Editing a minibinder against acyl-CoA thioester hydrolase

Acyl-CoA thioester hydrolase is an enzyme that splits acyl-CoA into a free acid and coenzyme A. The site considered here combines an exposed beta strand with neighboring helices and loops.

The target sequence is: MSRLIEPPPGRQVFTLQFTPSASDIDANGHVNNVVYVRWIQDMATSHWASRQPAEDQARWAWIVLRHEIDYRRALMPGETATGRTWVAETAEGPRFDRFVRIDGPDGAMCAQARTEWCMIDAASGRPKRVTPDIVERFT

The starting minibinder, 88 residues long, is: GKTYIQYPVQDGDKATAKARDDDGNITDLVTVDLPKDGKMAVFFRPLKDGKIKLYIIKMYKEDGKPVIKTFLFNLDTKDLKEVPILLN

Folding the sequences together gives this model.
Amino acid sequence: MSRLIEPPPGRQVFTLQFTPSASDIDANGHVNNVVYVRWIQDMATSHWASRQPAEDQARWAWIVLRHEIDYRRALMPGETATGRTWVAETAEGPRFDRFVRIDGPDGAMCAQARTEWCMIDAASGRPKRVTPDIVERFT
Amino acid sequence: GKTYIQYPVQDGDKATAKARDDDGNITDLVTVDLPKDGKMAVFFRPLKDGKIKLYIIKMYKEDGKPVIKTFLFNLDTKDLKEVPILLN
């Protein structure tokens, strides 16, 4: 099993709470694994929105190149999860890694993820370098 | 405590930013009102002197449009002040 991930000391951490709806529960009585992917995306889009100036909201788009997701503790109906997200210290050209922890009410990891994001110039559709000034908004 | 996790806990139209240390002790930092169907997010930035800047973010809709409001919480005075999104 993969080692649990944690934000490095000093890293900006963005936190949301999630409570599953009835439609999030699968036939096994637990939160469906695809719901965690939705929550991982919600963490990323919310964090980005909280730190970007208005002019950049239309200028930059992000596409996912890869998700690596571990699942451990099942989240049950009626339980609330805490999502925490942070980014890598640096970007690599247009690529910028994001990390997410989703923990149950007892603090145990329900899901954790590394997501490889790629920044796209929304007008041209071409990848664009994530500059240090953009990285600093989220670290 | 030594290490803290700051996180929101929402109950209806109110949300509380809490801190939990690595021994499991929980401290309530601030409680805010939220608009209907609003959500609170919390983030923080460590400072060089070992203190933190703690931000409270209210996310909701007005007339179907998303609204984000950011507040800086002063851990010493307990004051909450609305600030522009780009403050570090």

All the structures and binding effects here come from computation, not from measurement.

In the starting model, the binder's fourth strand lies along the target strand from Val13 to Gln17, with binder Val42 and target Thr15 paired backbone to backbone. The binder's first strand sits alongside, and its tail reaches target Arg51 and Pro53. Every edit is to the binder. Each mutant is built on and compared with the reference, meaning the best design so far.

Should p.Arg45Leu be avoided? Yes, predicted binding drops. Binder Arg45, on the fourth strand, sits near target Arg51, putting like charges together. Leucine removes that repulsion, yet the mutant has no dependable docked structure. The position may need a long, polar side chain.

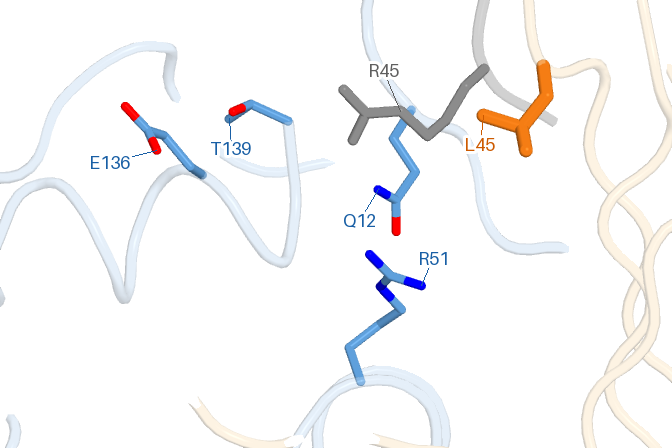
The p.Arg45Leu edit overlaid on the reference pose, with the old side chain gray, the new one orange, and target Gln12, Arg51, Glu136 and Thr139 blue. Throughout, dashed lines are the polar contacts of just the one model drawn; the text counts only contacts that most of the models share.

Should I prioritize p.Phe43Pro with p.Ile85Asn when choosing which binders to make? No, expected binding falls. Binder Phe43 rests against target Gln12, Phe14 and Arg51, and tail residue Ile85 also meets that arginine. The mutant cannot be placed reliably. Proline lacks a backbone NH and may disrupt the fourth strand, though either edit could be responsible.

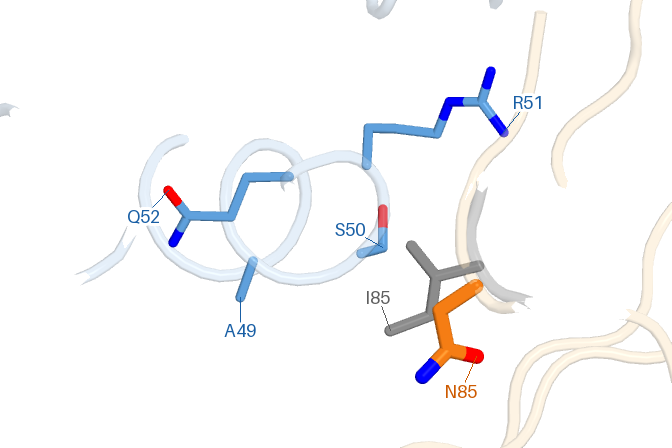
The p.Ile85Asn edit overlaid on the reference pose, beside target Ala49 through Gln52.

Does p.Lys39Asp with p.Ile57Val improve binding, or is it a liability? The pair is a predicted liability. Binder Lys39 has no stable contact, while Ile57, on the fifth strand, touches target Phe14. Trimming that hydrophobic contact could hurt, as could the charge reversal, but the mutant's placement is too uncertain to tell.

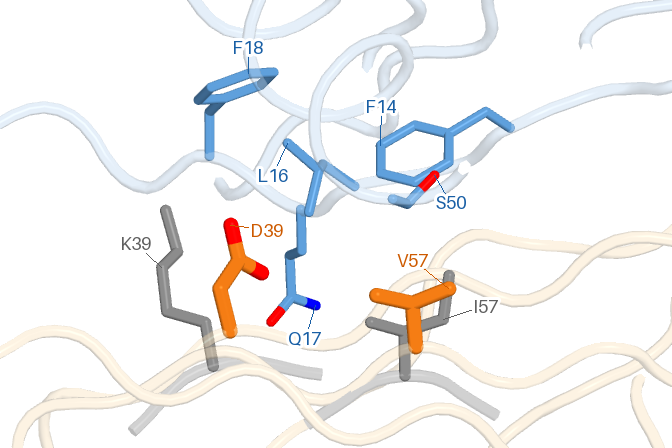
The p.Ile57Val and p.Lys39Asp edits overlaid on the reference pose, near target Phe14, Leu16, Gln17 and Ser50.

Should p.Asn88Glu be avoided? Not necessarily; it is computed to be neutral. The binder's last residue makes no lasting contact in either form, so the new charge seems to find no partner. Binder Tyr7 gains contact with target Thr82, but the reference stays.

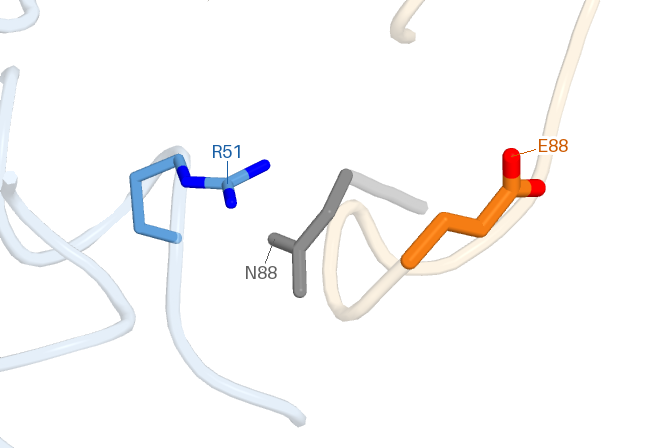
The p.Asn88Glu edit with target Arg51.

Should I prioritize p.Met59Val with p.Leu87His? No, modelled binding falls. Binder Met59 only grazes target Leu16 and Ser46, while the backbone of binder Leu87 hydrogen bonds to target Arg51. With no trustworthy pose for the mutant, these contacts leave the loss unexplained.

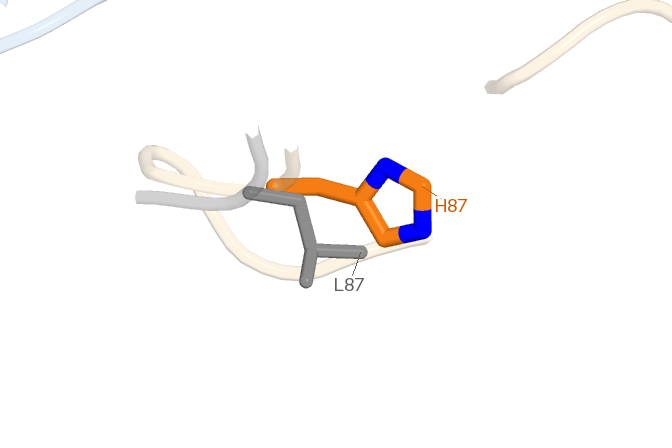
The p.Leu87His edit, with no target residue near enough to draw.

Does p.Phe44Thr improve binding, or is it a liability? It improves predicted binding greatly and becomes the reference. Binder Phe44 leans on target Val13, whereas Thr44 pairs with it backbone to backbone. Threonine favors beta strands, and it plausibly helps the fourth strand extend its pairing with the target.

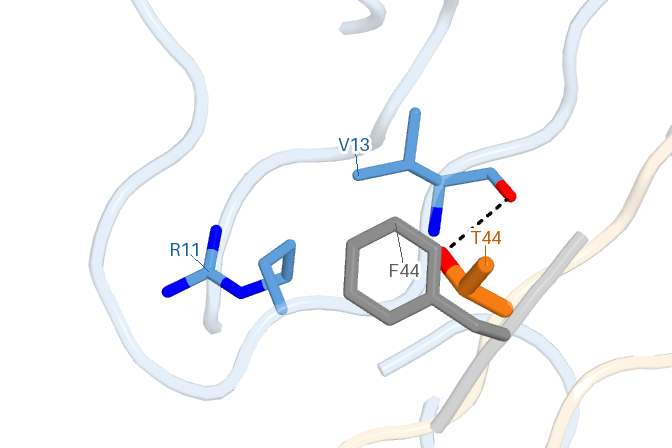
The p.Phe44Thr edit beside target Arg11 and Val13.

Should p.Val42Ile with p.Thr44Ser be avoided? Yes, computed binding drops. The edited positions keep their backbone bonds to target Thr15 and Val13, respectively. Binder Pro8 gains a backbone hydrogen bond to target Gln17, but binder Ile68 loses touch with target Ser50. Serine's weaker strand preference or isoleucine's extra bulk may shift the fit.

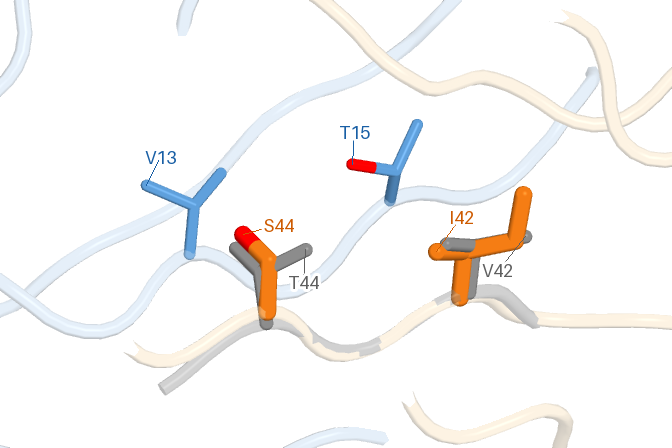
The p.Val42Ile and p.Thr44Ser edits opposite target Val13 and Thr15.

Should I prioritize p.Tyr7Asn? No, predicted binding falls sharply. Binder Tyr7, on the first strand, lies against target Thr82, and with asparagine there is no convincing bound arrangement. The large ring may support both that contact and its own strand in a way a short amide cannot.

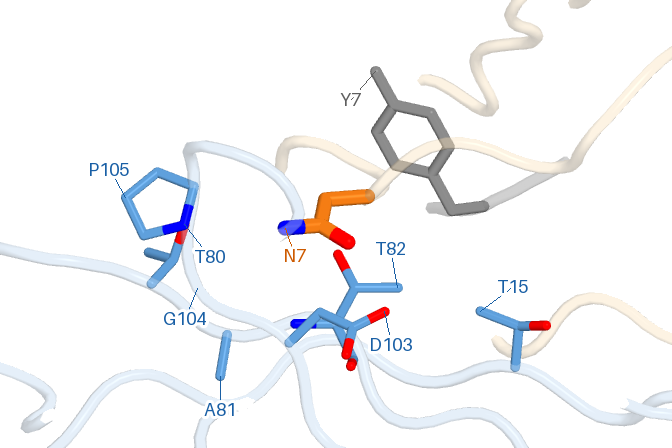
The p.Tyr7Asn edit overlaid on the reference pose, near target Thr15, Thr82 and Pro105.

Does p.Val9Glu with p.Arg45Lys improve binding, or is it a liability? It improves modelled binding, and both edits join the reference. Binder position 9 only brushes target Gln17, before and after. Binder Lys45 keeps arginine's contact with target Gln12, sheds the close approach to target Arg51, and hydrogen bonds to the backbones of target Gly10 and Thr139, also resting against the latter. Elsewhere, binder Lys39 gains contact with target Leu16, and binder Ile85 with target Gln52. Lysine's compact charged tip suits backbone carbonyls, which could explain the gain, but neither edit is tested alone.

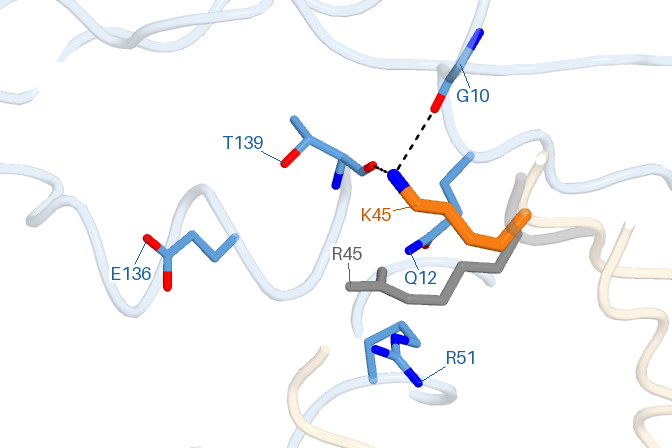
The p.Arg45Lys edit among target Gly10, Gln12, Arg51, Glu136 and Thr139.

Should p.Arg20Met be avoided? Yes, binding is expected to drop. Binder Arg20, on the second strand, skims target Pro105 and Gly107, while methionine holds no contact. Binder Gln10 also loses its backbone hydrogen bond to target Gln17, suggesting an indirect effect on the first strand.

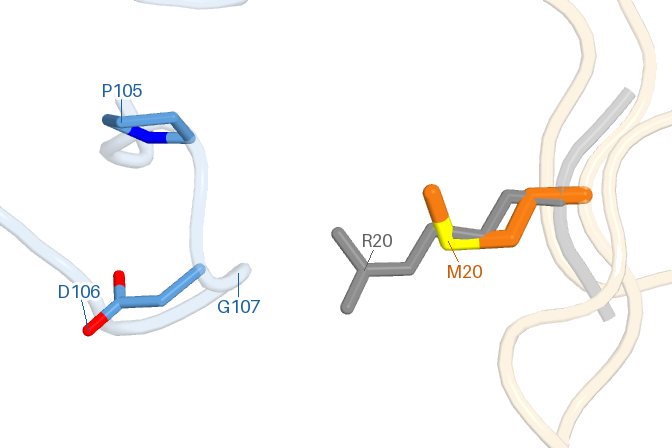
The p.Arg20Met edit near target Pro105, Asp106 and Gly107.

Should I prioritize p.Ile85Asp with p.Leu86Phe? There is no particular reason to; predicted binding is about the same. Binder position 85 lets go of target Arg51 and Gln52, while position 86 trades a backbone hydrogen bond to target Arg51 for packing across target Arg51, Gln52 and Pro53. Binder Ile57 gains contact with target Phe14, but binder Lys39 and Lys45 lose some of their hold. The changes may cancel, and neither edit is kept.

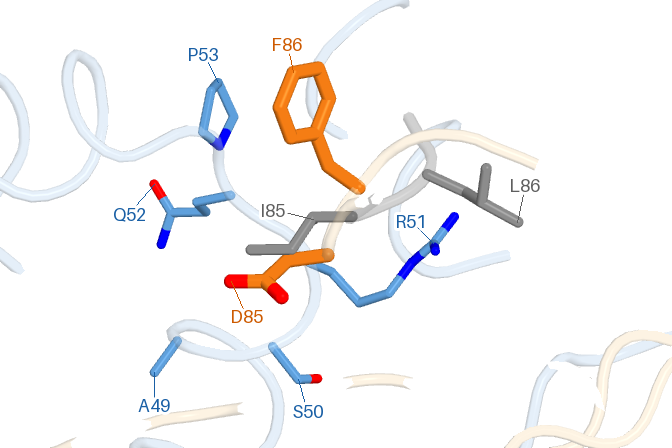
The p.Leu86Phe and p.Ile85Asp edits beside target Ala49 through Pro53.

Does p.Arg20Thr with p.Leu86Gln improve binding, or is it a liability? The pair is predicted to be a serious liability. Binder position 20 loses its faint contacts, and position 86 loses its backbone bond to target Arg51. The bond from binder Gln10 to target Gln17 disappears again, hinting that Arg20 supports it, although the size of the drop cannot be pinned on one edit.

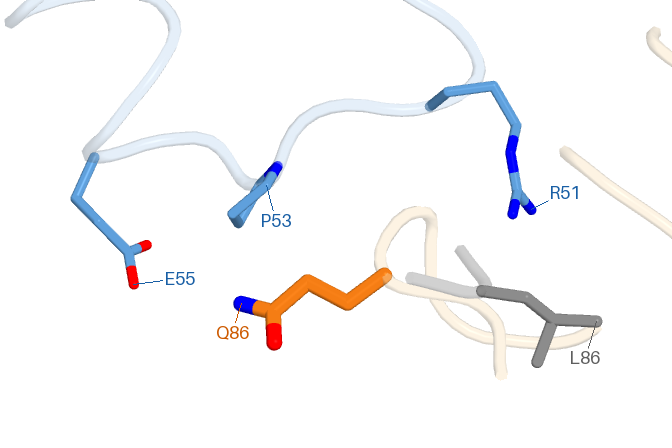
The p.Leu86Gln edit near target Arg51, Pro53 and Glu55.

Should p.Thr44Tyr be avoided? Not necessarily; it is neutral in the model, and Thr44 stays. Binder Tyr44 preserves the backbone pairing with target Val13 and also nestles against it. Binder Gln6 and Val42 gain backbone hydrogen bonds to target Thr15, while binder Lys45 loses its packing against target Thr139. An aromatic ring can evidently fit, so threonine's advantage over phenylalanine probably reflects strand pairing more than size.

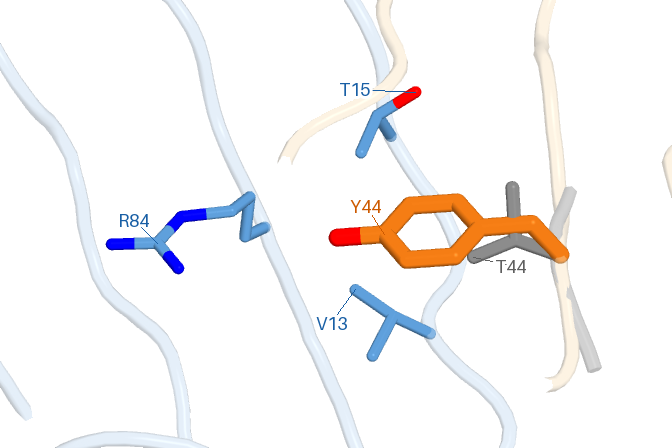
The p.Thr44Tyr edit with target Val13, Thr15 and Arg84.

Should I prioritize p.Tyr7Leu with p.Lys39Asn? No, computed binding falls. Binder Tyr7 only grazes target Thr15 and Thr82 in this reference. Leucine settles onto target Thr15, Leu16 and Gln17, but binder Pro8 loses the first two of those partners and binder Ile5 leaves target Arg84. The shorter binder Asn39 gives up lysine's contact with target Leu16 and its bond to the backbone of target Gln17. These losses seem to outweigh the gains, which include binder Ile57 reaching target Ser50.

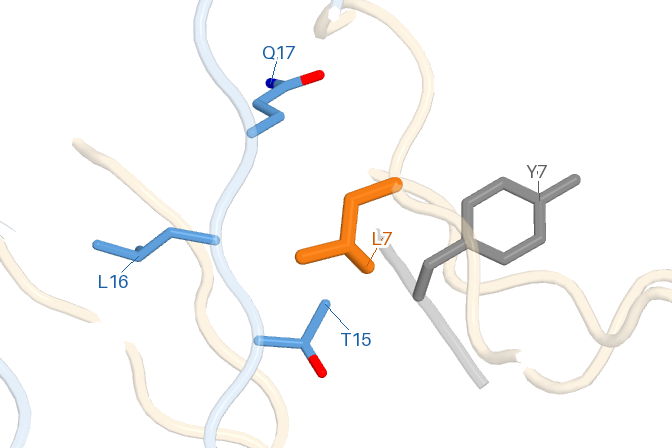
The p.Tyr7Leu edit near target Thr15, Leu16 and Gln17, with the old binder overlaid on the new pose.

Does p.Phe43Leu improve binding, or is it a liability? It improves predicted binding and is carried forward. In the outgoing reference, binder Phe43 contacts target Gln12 and Arg51, whereas leucine contacts target Gln12 and Phe14. Binder Met59 now meets target Phe14 too, and binder Ile57 meets target Ser50. The smaller, branched side chain appears to let this hydrophobic patch close more snugly.

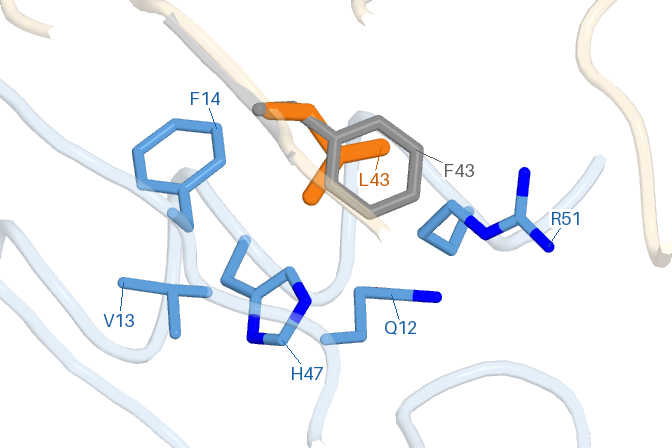
The p.Phe43Leu edit among target Gln12, Phe14, His47 and Arg51.

Should p.Glu9Lys with p.Leu43Met be avoided? Yes, expected binding drops. Binder position 9 still just brushes target Gln17, while binder Met43 keeps target Gln12 but swaps target Phe14 for Arg51. Binder Lys39 loses its bond to target Gln17, and new tail contacts with target Arg51, Pro53 and Arg137 do not compensate. Poorer hydrophobic packing is a plausible cause, though the charge reversal may contribute.

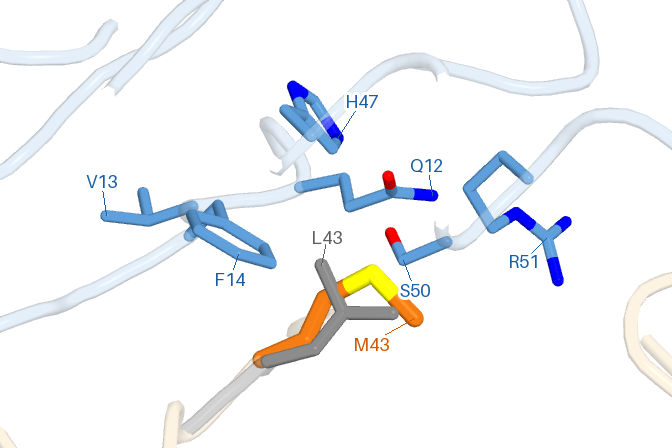
The p.Leu43Met edit among target Gln12, Phe14, Ser50 and Arg51.

Should I prioritize p.Leu86Pro? Not especially; modelled binding is essentially unchanged, and the edit is left behind. Binder Leu86 hardly reaches target Arg51 in this reference, while proline sits against it. The tail loop seems to tolerate a rigid residue without profiting from the closer contact.

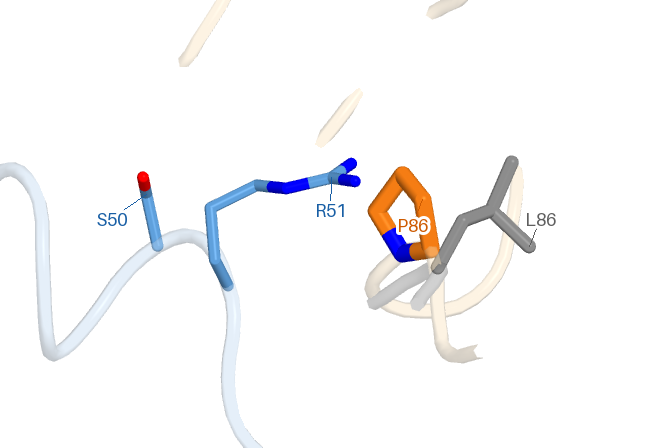
The p.Leu86Pro edit beside target Ser50 and Arg51.

Does p.Tyr7Arg with p.Ile68Lys improve binding, or is it a liability? It is a large predicted liability. Binder Arg7 replaces tyrosine's light contacts with packing against target Thr82 and Pro105, plus a hydrogen bond to the latter's backbone. On the sixth strand, however, binder Lys68 only skims target Ala49 and Ser50, where isoleucine fits closely. Binder Pro8 and Ala41 lose target Leu16, and binder Lys39 loses its bond to target Gln17. A charge may suit that helix surface poorly, or arginine may pull the binder out of position.

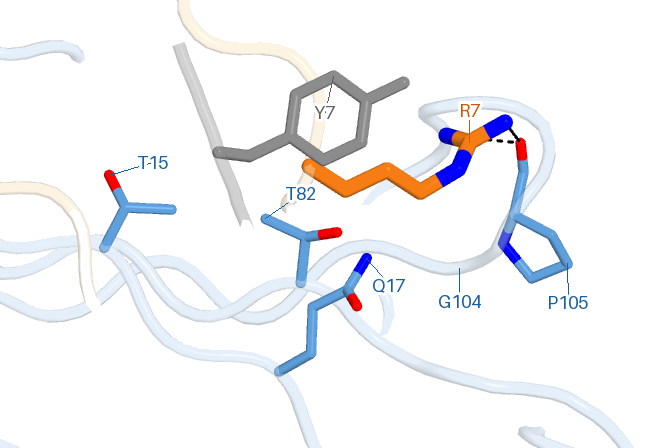
The p.Tyr7Arg edit near target Thr15, Gln17, Thr82 and Pro105.

Should p.Glu9Gln be avoided? Not necessarily; it is predicted to be neutral, so Glu9 stays. Both binder side chains make only glancing contact with target Gln17, suggesting that a negative charge here matters little.

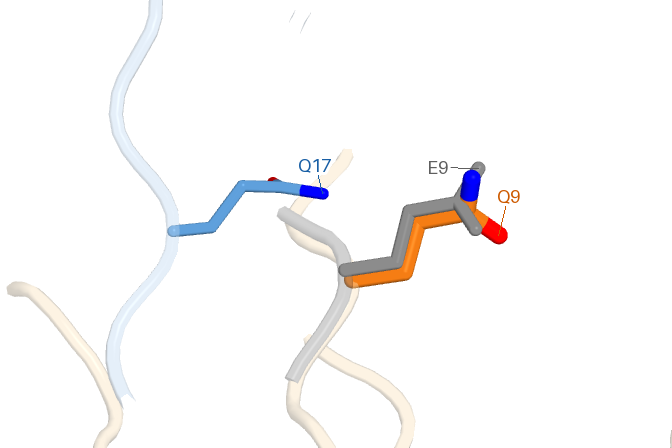
The p.Glu9Gln edit beside target Gln17.

The best design overall carries p.Val9Glu, p.Phe43Leu, p.Phe44Thr and p.Arg45Lys. It ranks far above the start in predicted binding, and its interface is modelled with confidence.

Its sequence is: GKTYIQYPEQDGDKATAKARDDDGNITDLVTVDLPKDGKMAVLTKPLKDGKIKLYIIKMYKEDGKPVIKTFLFNLDTKDLKEVPILLN

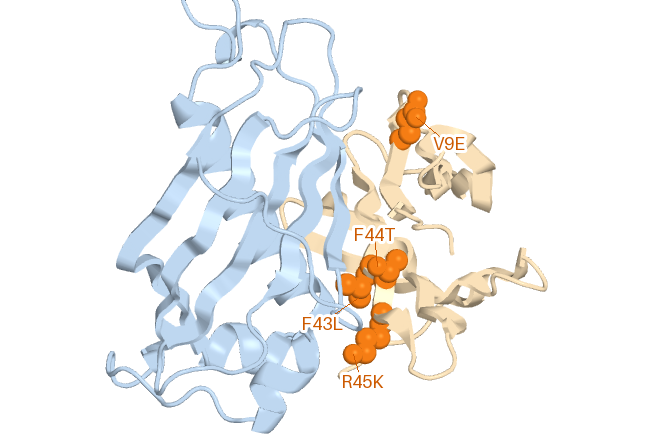
The whole final complex, with the target pale blue, the binder pale orange, and side chains that differ from the start as orange spheres.

For this target, the predictions favor a binder strand whose positions 42 and 44 pair with the backbones of target Thr15 and Val13. Valine serves at 42, and threonine or tyrosine at 44. Between them, leucine at 43 joins binder Ala41 and Met59 around target Phe14, while binder Ile57 and Ile68 rest on the neighboring helix. Lysines at binder positions 39 and 45 reach the target's backbone at either end of the paired stretch.

The predictions also favor keeping binder Tyr7 and Arg20, however light their contacts look. They argue against asparagine at binder position 7, methionine at 20 and leucine at 45. Proline or methionine at 43, short polar residues at 39 and lysine at 68 are suspect too, though each appears only alongside another edit. Binder position 9 and the tail accept some substitutions, but extra contacts at the edges are not expected to make up for loosening the central strand and its hydrophobic packing.